# Side-chain recognition in a minibinder for FliS

The target was the flagellar protein FliS from the Bacteroidota/Chlorobiota group.

Target sequence: MYALRQQSADSDVAVMPSPVQTAATNRYRKEDSINLTPVQVIGRLYDVAILAIKKDDQDLARRAINELISALNFEYQEVSLGLFRLYDYCKTCLREGKKDEALNVLTELRGAWAEAFKL

Starting binder sequence: MRRPRRYSPEMRALLAERLRELQEIDPEVAATYDEIMAIPDPDERADRMLYAMLLAVLRRYLRRR

Predicted complex (target, then binder):
């Protein structure tokens, strides 16, 4: 049955959820930071992913990690490819039930990130 | 994948201060610091500072594993 073949196309459509969901995520933020700096966004996404993993919320964790991937600027290939591999590894870990490893990677990245940016 | 449109003045100052501090302990940041700070466009300069610091974060993470 070819209906199973369309799950990737449906995923592409689902990757563009309603603007309401995106706006709701941003409503708690101060409006003087209308376009939150990449630093603040990345820090929040780490926190969301970590909390989601701790709560066994696979869908939220995956979405937060996908947003981390989407924030990468691949003009800076060395760092962006390195981070992409780590984020993709975390998604694989979640798929395989290795949530402690995914949590460890993200927690260490968040800590190093917080030290570098004082967030 | 989109680049940030601009950085607030407060964020540019934070990035510059953090990058200056980081160059004292990270040789790759030290090697590129003057080149980064010489970039005339403030948003491009901030992007370069951000990604230089992100690269340093990635290198530190990888060295500890």

All structures here were computed, not measured, so every effect on binding should be read as a prediction.

## Design 1: Y51N, L54A and Y61F

All three edits fell in the binder's third helix. Tyr51 had lain against the target's Asn73, Tyr76 and Val79, hydrogen-bonding to the Asn73 backbone. Leu54 had touched target Trp113, and Tyr61 had covered target Leu86, Val105, Glu108 and Leu109.

The design was a poorer predicted binder than the starting sequence and could not be placed reliably on FliS. Losing the ring at position 51 may have mattered, but the edits could not be judged separately.

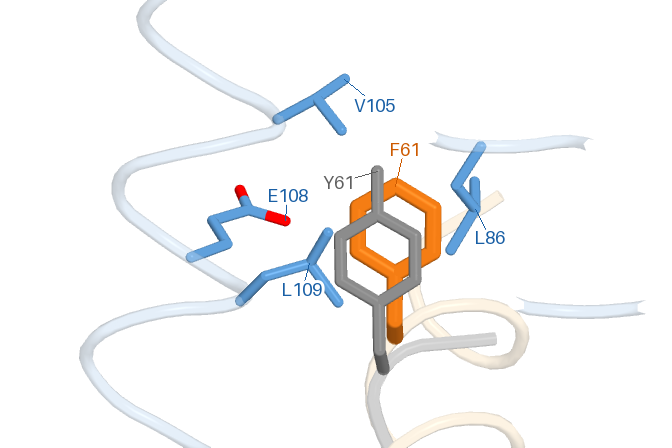
Y61F beside target Leu86, Val105, Glu108 and Leu109, with the old side chain in gray, the new one in orange and target residues in blue. Only one of the repeated predictions is pictured each time, with dashes for its possible hydrogen bonds; some don't hold up in repeat predictions, and the text doesn't count them.

## Design 2: L15V, L55I and V57Y

Leu15, in the binder's first helix, had grazed target Val39. In the third helix, Leu55 had met target Glu78 and Val79, while Val57 had faced target Ala112 and Trp113.

Together, the edits were predicted to destabilize the complex, and no dependable binding mode emerged. Tyrosine may have been too large for position 57, although the other edits also introduced β-branched residues, which suit helices less well than leucine.

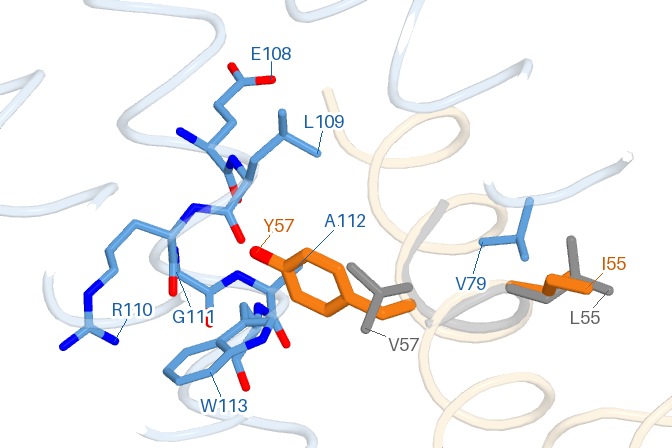
V57Y and L55I laid onto the earlier pose, near target Val79, Ala112 and Trp113.

## Design 3: Y51R

This edit replaced only binder Tyr51, the ring set against target Asn73, Tyr76 and Val79.

The result was a poorer predicted binder with an uncertain position on the target. A flexible, charged arginine probably could not reproduce the flat surface that tyrosine offered these neutral neighbors.

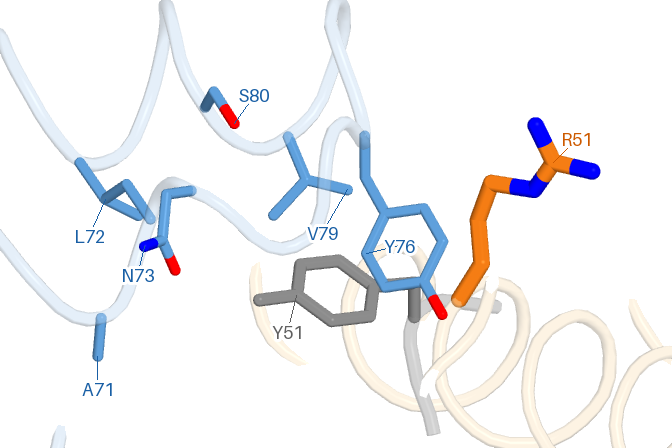
Y51R near target Asn73, Tyr76 and Val79.

## Design 4: R3S, L50F and L54A

Binder Arg3, in the N-terminal loop, had made no lasting contact with FliS. One helical turn apart, binder Leu50 and Leu54 had touched target Phe117 and Trp113, respectively.

This combination was predicted to stabilize the complex greatly and became the best design so far. Phe50 reached target Val39 and Trp113 as well as Phe117, Ala54 still touched Trp113, and Ser3 stayed free of steady contacts. Binder Tyr51 lost its hydrogen bond to the Asn73 backbone. Plausibly, the new ring filled a hydrophobic patch while alanine made room beside it, though no edit was isolated. All three were carried forward.

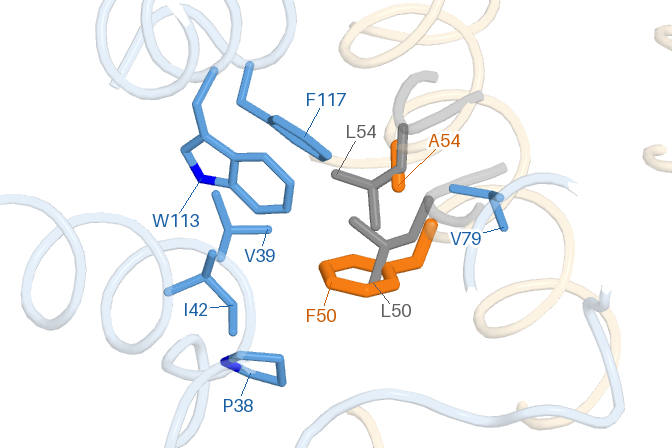
L50F and L54A among target Pro38, Val39, Trp113 and Phe117.

## Design 5: E10V, R18E and D47M

In the binder's first helix, Glu10 had lacked a steady partner, while Arg18 had rested against target Phe117 and Lys118. Asp47, in the third helix, had only brushed target Asn73 and Tyr76.

The design was a much poorer predicted binder than design 4, with no trustworthy placement. Reversing the charge and shortening the side chain at position 18 was one possible cause among the three changes.

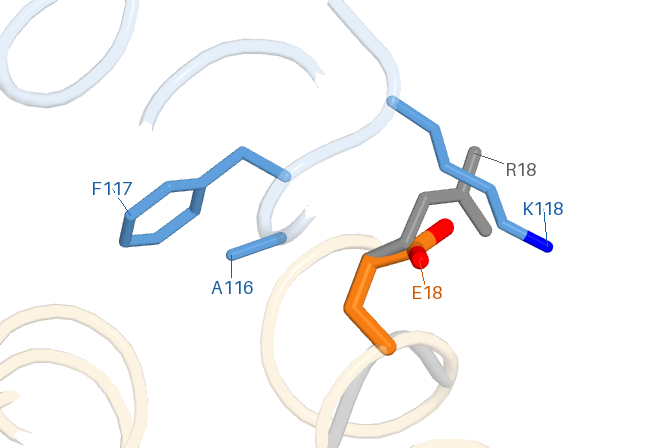
R18E superimposed on the earlier pose, beside target Ala116, Phe117 and Lys118.

## Design 6: Y61F

This edit removed the hydroxyl from binder Tyr61, which had spanned target Leu86, Val105, Glu108 and Leu109.

Predicted binding was essentially unchanged. Phenylalanine kept the same neighbors, suggesting that the ring did the work and the hydroxyl added little. The best design so far retained tyrosine.

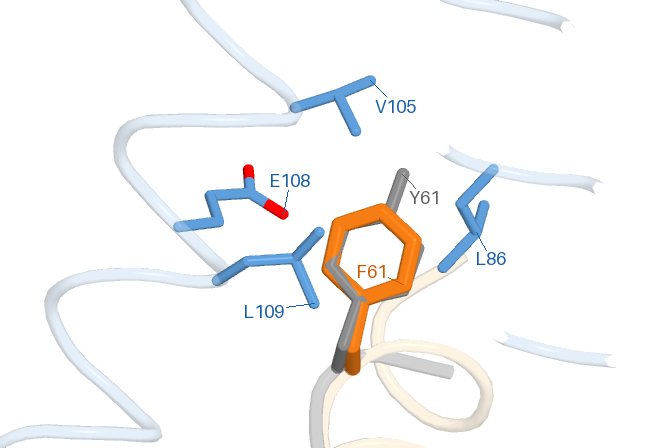
Y61F against target Leu86, Val105, Glu108 and Leu109.

## Design 7: R18W, D47I and L55R

Binder Arg18 had contacted target Phe117 and Lys118, Asp47 had skimmed target Asn73 and Tyr76, and Leu55 had adjoined target Glu78 and Val79.

These edits were predicted to destabilize the complex severely, leaving its geometry unresolved. Arg55 could in principle have paired with Glu78, but it also put charge beside nonpolar Val79, and either accompanying edit could have caused the loss.

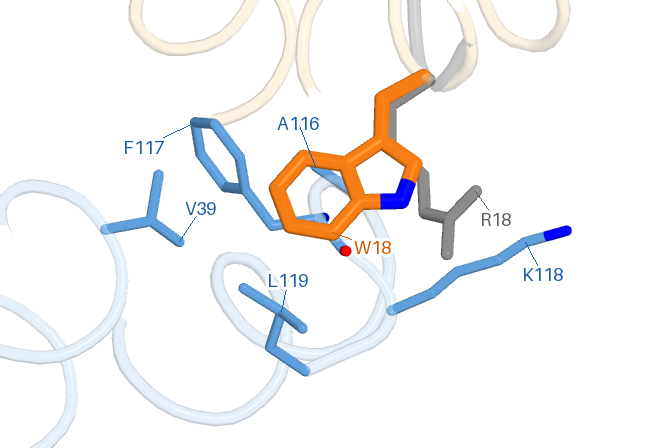
R18W overlaid on the earlier pose, near target Phe117, Lys118 and Leu119.

## Design 8: R18F, Y51W and A54T

Each edit altered a binder residue next to a target aromatic ring: Arg18 by Phe117, Tyr51 by Tyr76, and Ala54 by Trp113.

A far poorer predicted binder resulted, without a credible docked arrangement. Enlarging positions 51 and 54 may have crowded the interface, but that effect could not be separated from the loss of Arg18.

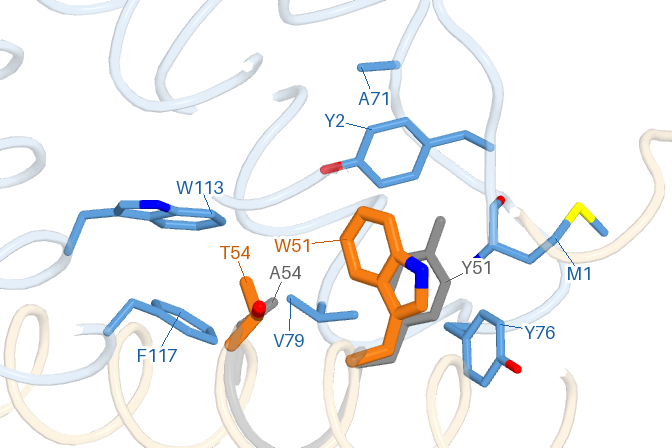
Y51W and A54T near target Tyr76, Val79, Trp113 and Phe117.

## Design 9: F50Q

Glutamine replaced binder Phe50, which had bridged target Val39, Trp113 and Phe117.

The edit was predicted to destabilize the complex sharply, and the binder had no well-defined position. A polar amide was probably ill suited to this hydrophobic cluster, where it would shed water with little opportunity for replacement hydrogen bonds.

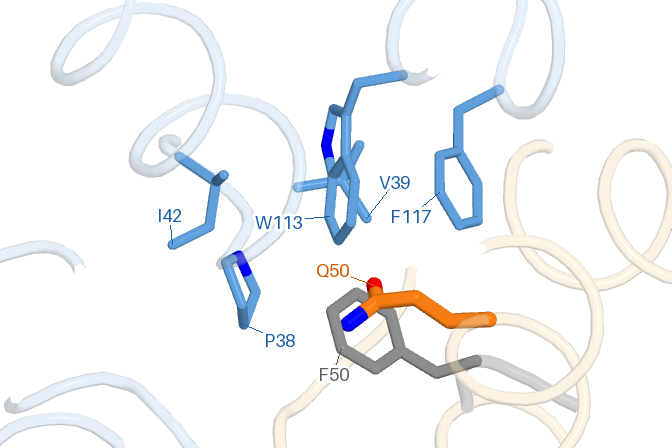
F50Q beside target Val39, Trp113 and Phe117.

## Design 10: D47H

Binder Asp47, which had made only glancing contact with target Asn73 and Tyr76, became histidine.

This was a much poorer predicted binder, and its placement was unreliable. Such light contacts did not explain the loss. Aspartate may instead have supported the binder's own fold, since negative charge is favorable near the start of a helix.

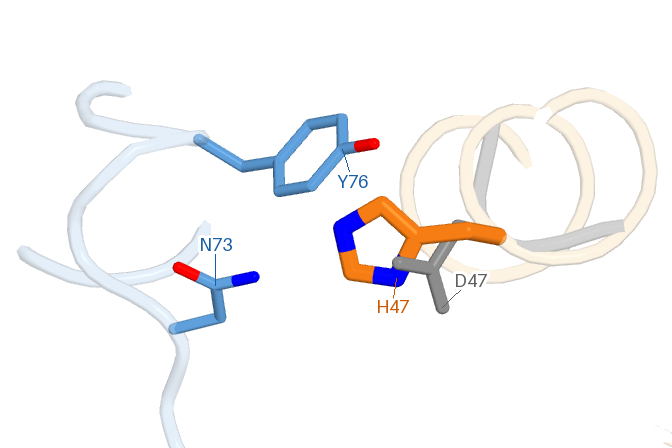
D47H laid onto the earlier pose, next to target Asn73 and Tyr76.

## Design 11: E10V, F50W and L55F

Binder Glu10 had held no persistent contact. Phe50 had sat among target Val39, Trp113 and Phe117, and Leu55 against target Glu78 and Val79.

The trio was predicted to destabilize the complex substantially, and no convincing binding mode remained. Tryptophan might have overfilled the space that phenylalanine occupied, although it was never tried alone.

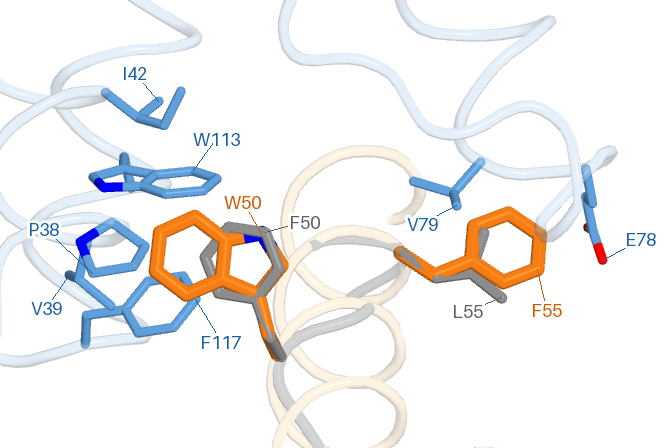
F50W and L55F superimposed on the earlier pose, near target Val39, Glu78, Val79, Trp113 and Phe117.

## Design 12: R18M

Methionine replaced binder Arg18 alongside target Phe117 and Lys118, keeping a long, flexible side chain without the charge.

The design was a far poorer predicted binder, with an undetermined orientation on FliS. Nonpolar length alone seemed insufficient. Arginine's guanidinium group, which can donate hydrogen bonds to backbone carbonyls, was probably needed near the target's C-terminus.

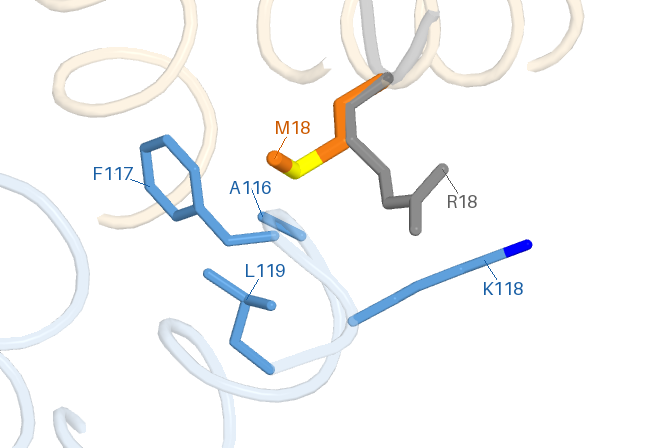
R18M overlaid on the earlier pose, beside target Phe117, Lys118 and Leu119.

## Design 13: S3D, R18Q and D47N

Binder Ser3 had no regular partner, Arg18 had leaned on target Phe117 and Lys118, and Asp47 had lightly touched target Asn73 and Tyr76.

The edits were predicted to destabilize the complex heavily, and the interface could not be modeled with confidence. Neutral amides may have been inadequate substitutes for the charged residues. This fitted the single edits at positions 18 and 47 without showing which change mattered here.

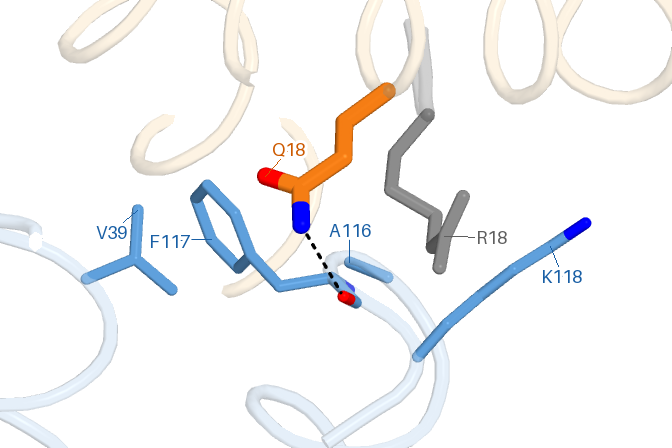
R18Q near target Ala116, Phe117 and Lys118.

## Design 14: F50A

This edit cut binder Phe50 back to a methyl group, removing the ring that had met target Val39, Trp113 and Phe117.

Once more the design was a much poorer predicted binder with no secure placement. Taken with F50Q, this suggested that the site needed both bulk and nonpolar character.

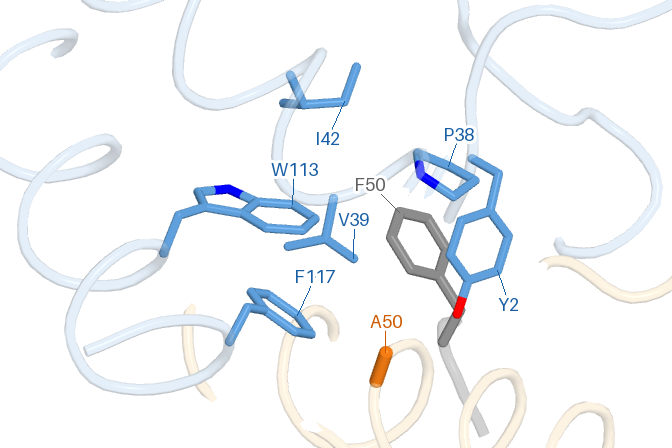
F50A near target Val39, Trp113 and Phe117.

## Design 15: Y61L

Leucine replaced binder Tyr61 over target Leu86, Val105, Glu108 and Leu109.

The edit was predicted to destabilize the complex. Leu61 kept the other neighbors but no longer reached Val105. Because phenylalanine had been tolerated, the reach and breadth of an aromatic ring probably mattered here.

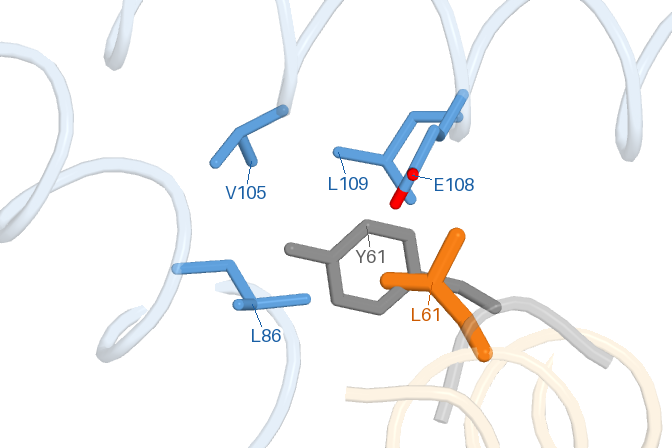
Y61L beside target Leu86, Val105, Glu108 and Leu109.

## Design 16: L55F

Binder Leu55, lying against target Glu78 and Val79, became phenylalanine.

This design was a poorer predicted binder than the best design so far. Phe55 touched the same residues, and binder Arg64 even gained a salt bridge to target Glu115. The contacts did not account for the decline, though the rigid ring may have fitted less comfortably than leucine.

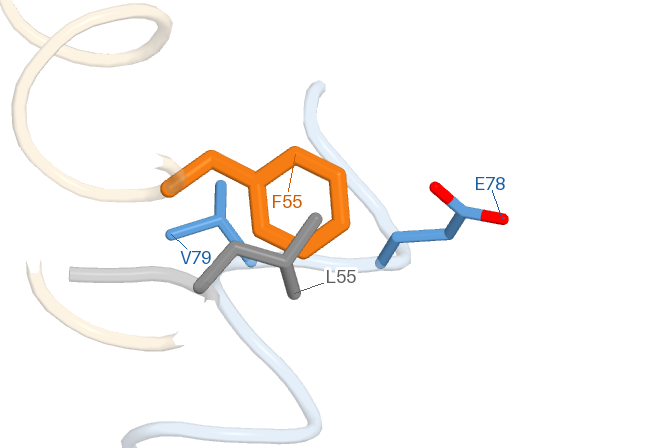
L55F against target Glu78 and Val79.

## Design 17: V57A

Alanine replaced binder Val57, which had faced target Ala112 and Trp113.

The edit was predicted to stabilize the complex markedly and was carried forward, making this the best design so far. Ala57 kept both partners, so their identity did not explain the gain. The smaller side chain may have let the helices sit closer, and alanine also favors helix formation more than valine does.

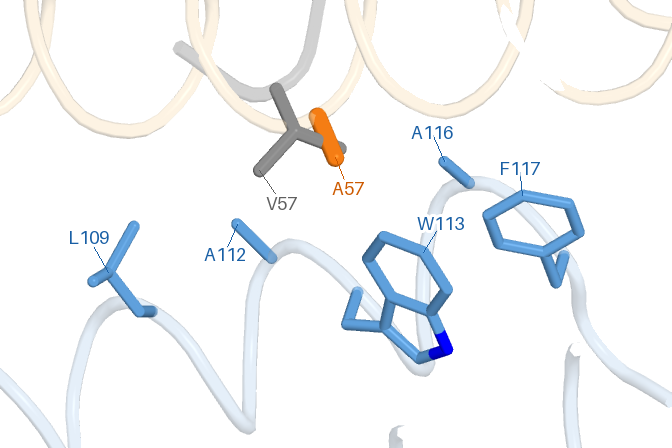
V57A facing target Leu109, Ala112 and Trp113.

## Design 18: M11D

Binder Met11, in the first helix, had touched target Thr37 and was changed to aspartate.

The design was neither a better nor a poorer predicted binder than design 17. Asp11 still met Thr37, while binder Arg5 lost a hydrogen bond to the backbone of target Ala71. This position seemed tolerant of charge, perhaps because it lay at the interface's edge. The edit was not kept.

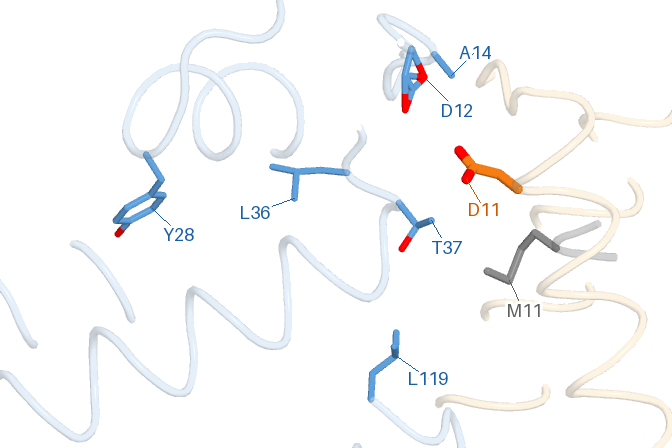
M11D near target Leu36 and Thr37.

## What FliS wants from a binder

Design 17 was the best overall. Carrying R3S, L50F, L54A and V57A, it was a far better predicted binder than the starting sequence and had a confidently modeled interface.

Final binder sequence: MRSPRRYSPEMRALLAERLRELQEIDPEVAATYDEIMAIPDPDERADRMFYAMALAALRRYLRRR

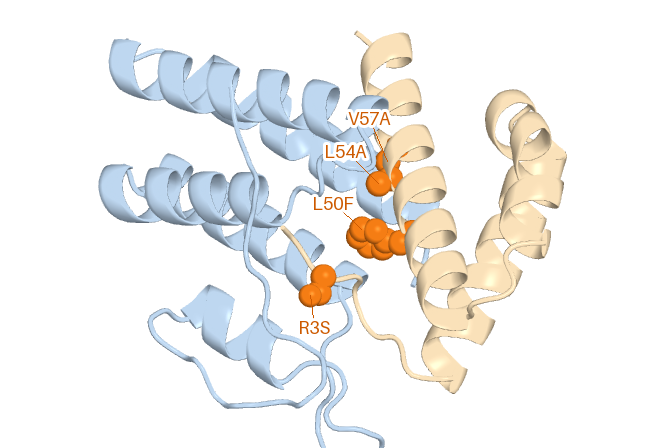
The final complex, with the target in pale blue, the binder in pale orange and side chains that differ from the start as orange spheres.

The predictions favored a binder helix combining aromatic rings with small side chains. Phenylalanine suited position 50, against target Pro38, Val39, Trp113 and Phe117. Tyrosine suited position 51, beside target Tyr76 and Val79, and either ring served at 61, over target Leu86, Val105 and Leu109. Facing target Trp113, alanine was favored at 57 and accommodated at 54, where it was never tested alone. Leucine was preferred to phenylalanine at 55.

Around this core, the predictions favored keeping binder Arg18, which hydrogen-bonded to the backbone of target Phe117 and Lys118 in the final model, and binder Asp47, whose role remained unclear. Binder Arg59, Arg60, Arg64 and Arg65 formed salt bridges with the target's Glu78, Glu115, Glu101 and Glu108, though their contribution was untested.

The changes to avoid, by these predictions, were a small or polar residue at binder position 50, arginine at 51, loss of the ring at 61, added bulk at 55 or 57, and replacement of Arg18 or Asp47.